# Substitutions in a nanobody directed at a GNAT family N-acetyltransferase

The target is an N-acetyltransferase of the GNAT family from Bacillales. The site considered here is made up of several strands, nearby loops and a short stretch of helix.

Target sequence: MRKNYEIKVAETAEEIREALRLRNDVFVKEQKLFPQSDQDEHDEKAIFINAWSKKADRLAGTVRCYEDPEKSGIWWGGRLAVEEQFRIKGVGVYLIRAAVDEVTKQKAARFLATVQKENIRLFSKLGWVPCGEGLLMYGVPHQTMEMKLYEQAKAT

The binder is a nanobody (VHH) of 118 residues, numbered sequentially along the chain, as is the target.

Starting sequence: QVQLVESGGGLVQAGGSLRLSCAASGSTFSKYDMGWYRQAPGKQRDFLAVISPAGTTNYADSVKGRFTISRDNAKNTAYLQMNSLKVEDTAVYYCAAQDPAYPGSQYWGQGTQVTVSS

All structures and outcomes come from computational prediction, and nothing has been measured in the laboratory. Each trial is made on, and compared with, the best design so far, called the working design.

## Trial 1: A54Y + A101R

With A54Y + A101R, the binder is predicted to hold the target more firmly. The starting design cannot be placed reliably on the target, whereas this variant can. In CDR2, Y54 rests against the target's F34 and P35. In CDR3, R101 forms a salt bridge with the target's E41 and uses its backbone to hydrogen-bond to H42.

An aromatic ring suits a phenylalanine and proline surface, and a positive charge complements glutamate. Since the substitutions arrive together, neither can be credited alone. Both enter the working design.

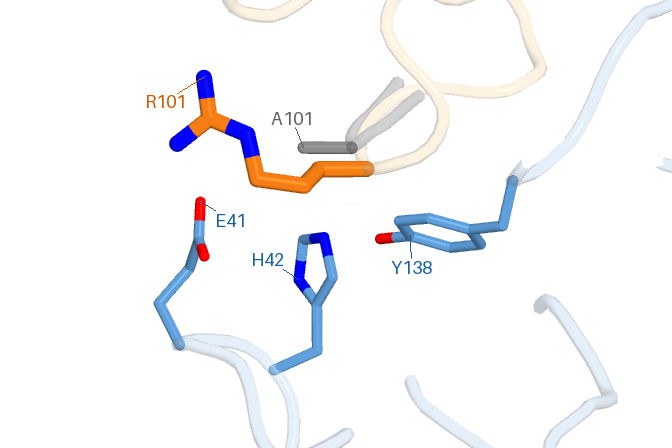
A101R near the target's E41, H42 and Y138, with the old side chain in gray, the new one in orange and target residues in blue. Throughout, dashed lines are the polar contacts of just the one model drawn; the text counts only contacts that most of the models share.

## Trial 2: V50N

Introduced into the working design, V50N produces a predicted loss in binding. V50, in CDR2, lies against the target's L136, G139 and V140, and with asparagine there the pose becomes uncertain. A polar amide is probably a poor partner for this largely nonpolar patch. V50 is retained.

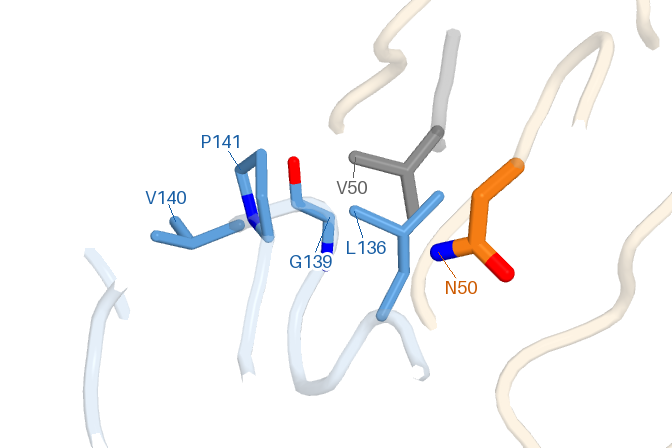
V50N beside the target's L136, G139, V140 and P141.

## Trial 3: P103I

All told, the P103I variant is expected to bind far more weakly. P103, in CDR3, sits against the target's W76 and T114, while the variant has no dependable placement. Isoleucine is also nonpolar, so the loss may reflect proline's compact ring or the restraint it imposes on the loop backbone. The substitution is discarded.

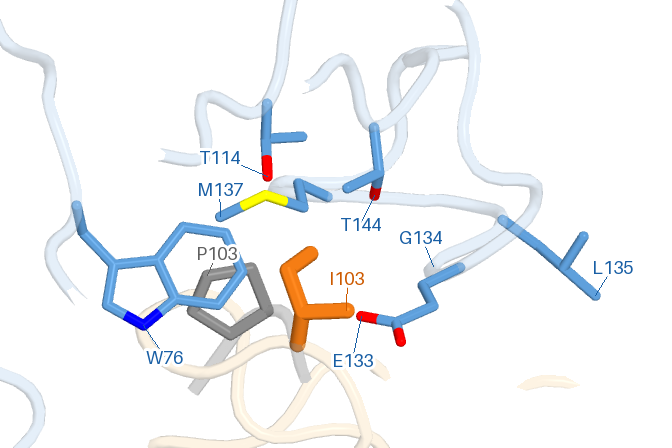
P103I among target residues including W76, T114 and M137.

## Trial 4: P103Y

For P103Y, computed binding is much lower. Tyrosine might in principle stack with the target's W76, but the proline's contacts with W76 and T114 give way to an unresolved pose. Failure of both an aliphatic and an aromatic replacement suggests that proline's shape or rigidity matters here. P103 stays.

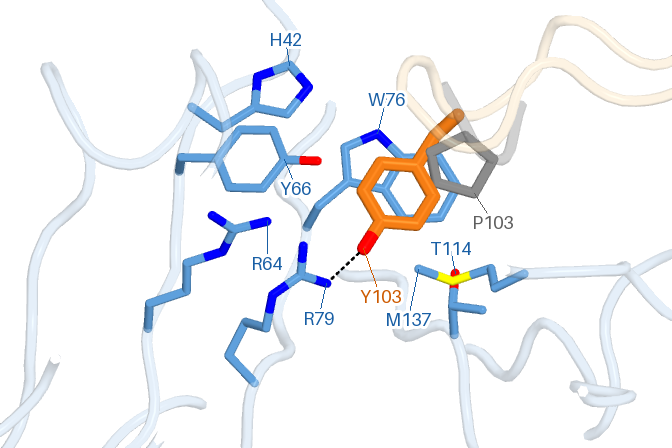
P103Y with surrounding target residues, including Y66, W76 and T114.

## Trial 5: S52F

Relative to the working design, S52F is predicted to strongly disfavor complex formation. The small S52 of CDR2 lies against the target's Y138, and the phenylalanine variant cannot be positioned with confidence. There may be too little room for a ring so close to this target loop. Serine is kept.

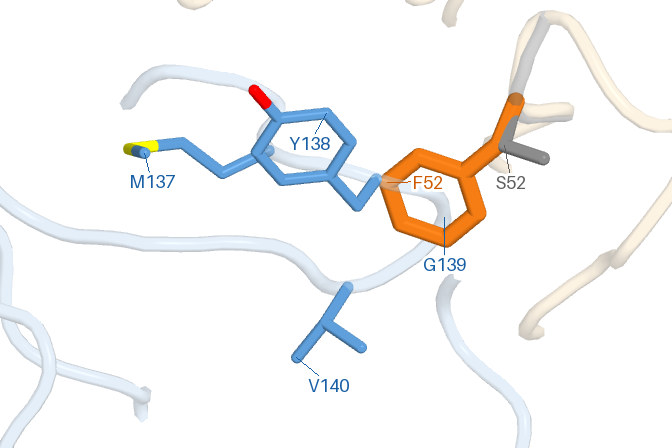
S52F, laid onto the earlier design's pose, beside the target's M137, Y138, G139 and V140.

## Trial 6: S52Y

Where S52Y is made, the modelled affinity falls sharply. Tyrosine offers a hydroxyl, as serine does, but at the end of a much larger side chain, and again no reliable complex emerges. Both results are consistent with a need for a small residue against the target's Y138. The working design is unchanged.

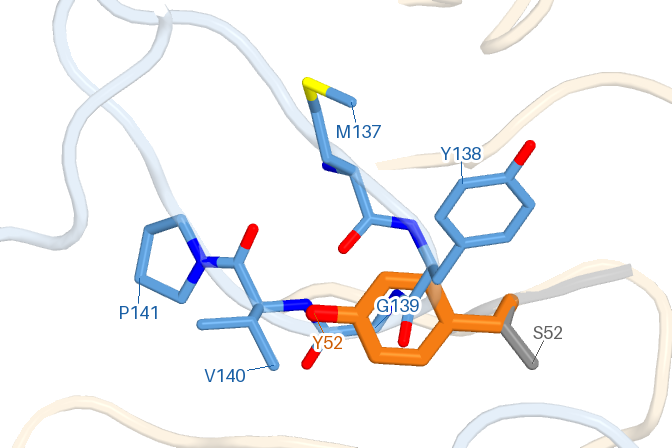
S52Y, laid onto the earlier design's pose, near the target's M137, Y138, G139, V140 and P141.

## Trial 7: Q98F

With Q98F, the binder is expected to hold the target less firmly. Q98, in CDR3, contacts the target's L135 and L136. Two leucines might seem to invite a hydrophobic partner, yet phenylalanine leaves the binding arrangement in doubt. Its rigid ring may be too bulky, and it cannot hydrogen-bond as an amide can. It is not carried forward.

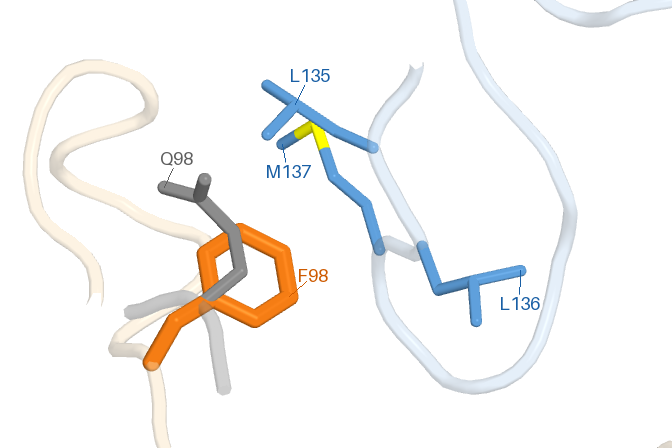
Q98F next to the target's L135, L136 and M137.

## Trial 8: T56V

Introduced into the working design, T56V yields a predicted gain in binding. T56, in CDR2, only grazes the target's K32 and G139, whereas V56 settles against L33 and G139. The binder's N58 also gains a hydrogen bond to the backbone of the target's G139.

Valine keeps threonine's branched shape but replaces its hydroxyl with a methyl group, which likely suits the neighboring leucine better. V56 joins the working design.

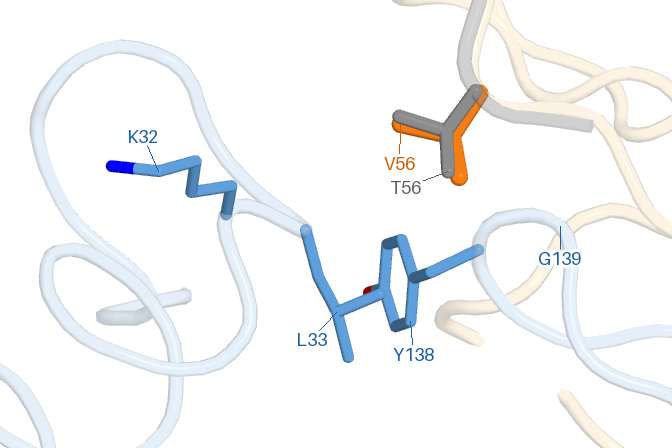
T56V beside the target's K32, L33, Y138 and G139.

## Trial 9: Q106Y

All told, the Q106Y variant is predicted to bind more weakly. Q106, in CDR3, touches the target's L135 and hydrogen-bonds to the backbone of G134. Tyrosine keeps the former contact but loses the bond.

Elsewhere, the binder's D33 gains a hydrogen bond to the backbone of the target's M137, and R101 gains packing against E41. However, the binder's F47 parts from the target's P141, and Q98 from L136. The losses apparently outweigh the gains, so Q106 remains.

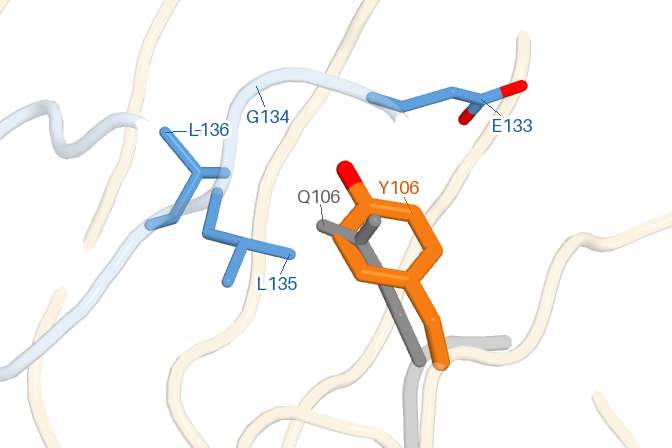
Q106Y alongside the target's E133, G134, L135 and L136.

## Trial 10: Q98N

For Q98N, predicted binding is higher. Glutamine leans on the target's L135 and L136, while asparagine keeps the L135 contact and hydrogen-bonds to the backbone of L136. The binder's Q106 now also lies against L136 and bonds to its backbone.

Shortening the side chain by one methylene appears to place the amide well for the target's main chain, and may leave room for Q106. N98 is adopted.

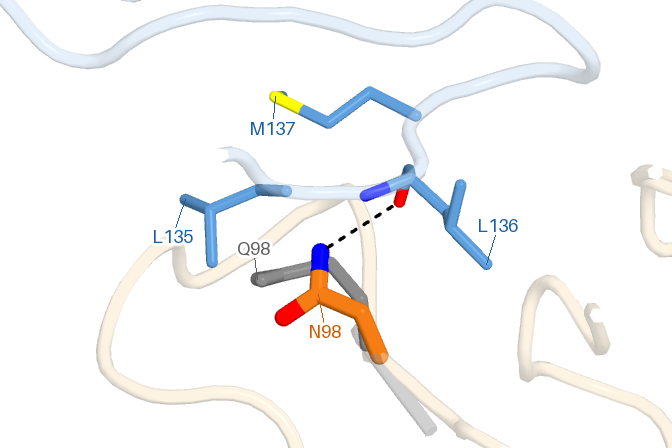
Q98N near the target's L135, L136 and M137.

## Trial 11: A96H

Relative to the working design, A96H is computed to disfavor complex formation markedly. At this CDR3 position, alanine and histidine alike make only glancing contact with the target's L136, so the local contacts do not explain the result.

The losses lie elsewhere: the binder's N58 and Q106 lose their hydrogen bonds to the backbone of the target's G139 and L136, respectively, and N98 leaves L135. The larger side chain may disturb how the binder seats. A96 is retained.

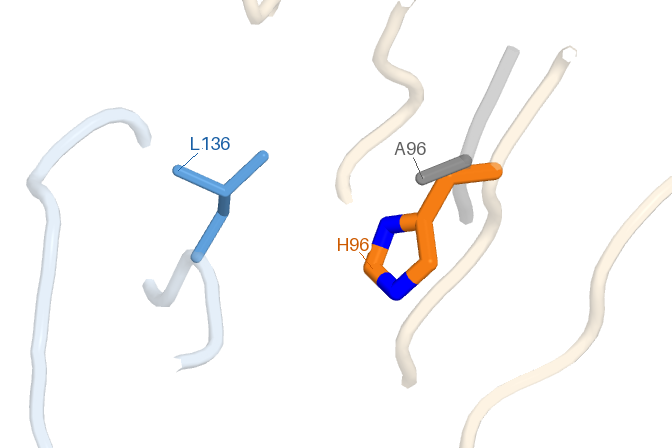
A96H with the target's L136.

## Trial 12: V56S + N98Q

Where V56S + N98Q is introduced, predicted affinity drops steeply. S56 gives up valine's contact with the target's L33 and merely brushes Y138 and G139. Q98 touches the target's L135 and L136 but lacks asparagine's hydrogen bond to the L136 backbone. The binder's Q106 also loses both its packing and its bond to L136.

This trial alone cannot divide the loss between the two substitutions, and neither is kept.

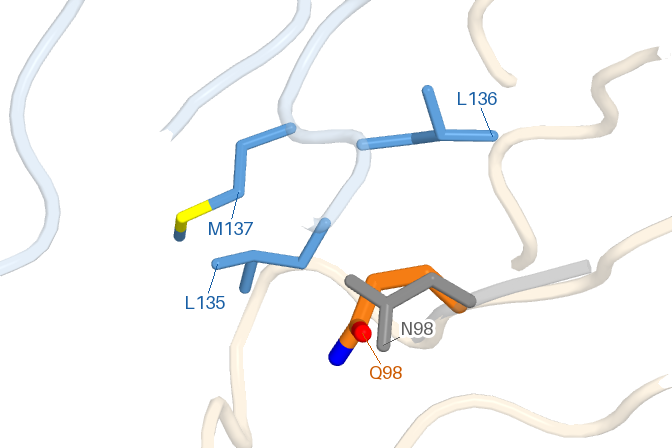
N98Q beside the target's L135, L136 and M137.

## Trial 13: V56S

With V56S alone, the binder is predicted to hold the target less firmly. Serine again loses the target's L33 and makes only faint contact with Y138 and G139. Together with the threonine result, this suggests that position 56 benefits from a nonpolar side chain able to reach the leucine.

The decline is milder than that of the pair, implying that N98Q added to the earlier loss. V56 stays.

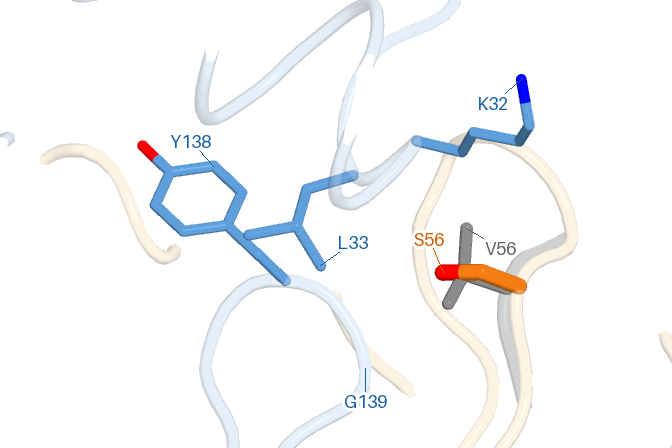
V56S near the target's K32, L33, Y138 and G139.

## Trial 14: G35I

Introduced into the working design, G35I causes a large predicted loss in binding. G35, in CDR1, is scarcely in contact with the target's L136, and isoleucine does press against it. At the same time, the binder's D33 and Y37 lose contact with L136, and F47 loses the target's P141.

Glycine seems to leave a hollow for the leucine, and filling it may hold the surrounding binder residues away. G35 is kept.

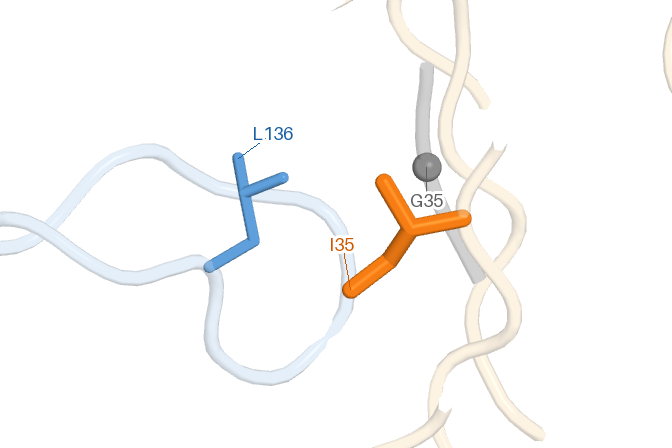
G35I with the target's L136.

## Trial 15: N58T

All told, the N58T variant is expected to bind more strongly. In CDR2, both N58 and T58 hydrogen-bond to the backbone of the target's G139, but threonine also rests against P141. Its hydroxyl and methyl groups plausibly let one residue serve both a polar and a nonpolar partner. T58 is carried forward.

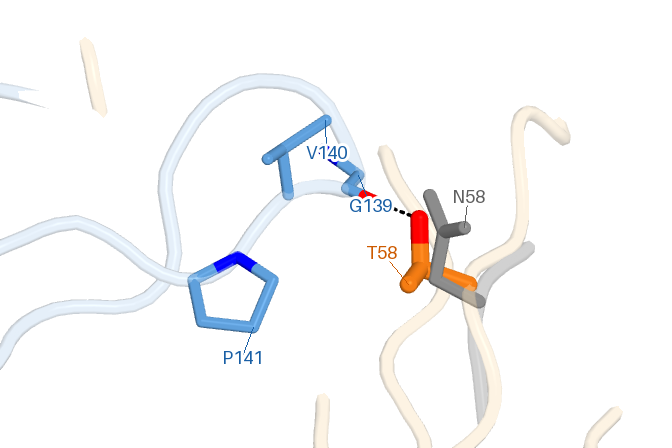
N58T beside the target's G139, V140 and P141.

## The final design

The best design overall carries A54Y + T56V + N58T + Q98N + A101R. It is predicted to bind far better than the starting nanobody, and its interface is modelled with confidence.

Final sequence: QVQLVESGGGLVQAGGSLRLSCAASGSTFSKYDMGWYRQAPGKQRDFLAVISPYGVTTYADSVKGRFTISRDNAKNTAYLQMNSLKVEDTAVYYCAANDPRYPGSQYWGQGTQVTVSS

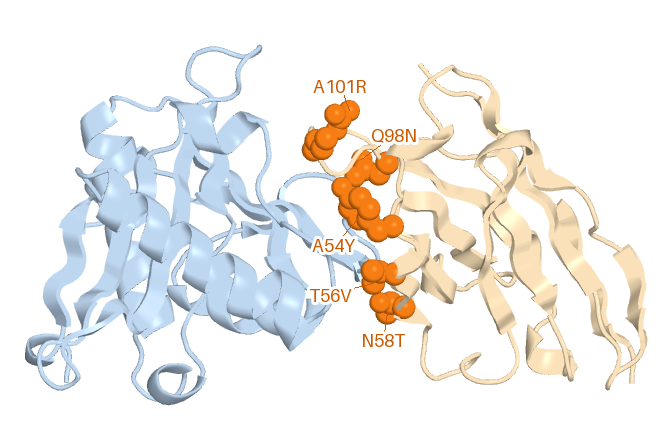
The whole final complex, with the target in pale blue, the binder in pale orange and the side chains that differ from the start as orange spheres.

## What the target wants from a binder

The predictions favor a binder that surrounds the target's L135 to P141 segment, combining nonpolar contact with hydrogen bonds to its backbone. The target's L136 is central, contacted by the binder's D33, Y37, F47, V50 and Q106. The backbone is best met by polar side chains of suitable reach: N98 and Q106 at the target's L136, D33 at Y138 and G139, and T58 at G139, where threonine also contacts P141.

Around this core, the models favor valine at binder position 56 against the target's L33, and proline at 103 against W76, T114 and M137. Y54 covers the target's F34 and P35, and R101 bonds through its backbone to H42, although these two were tested only together and the early salt bridge is absent from the final model. The binder's Y102 and W108 hydrogen-bond to the target's E41 and E133, respectively, but were never varied.

The predictions argue against bulk at binder positions 35, 52 and 96, aromatic rings at 98 and 106, polar replacements for V50 and V56, and replacing P103. They favor modest changes that improve a local fit while preserving the neighboring contacts.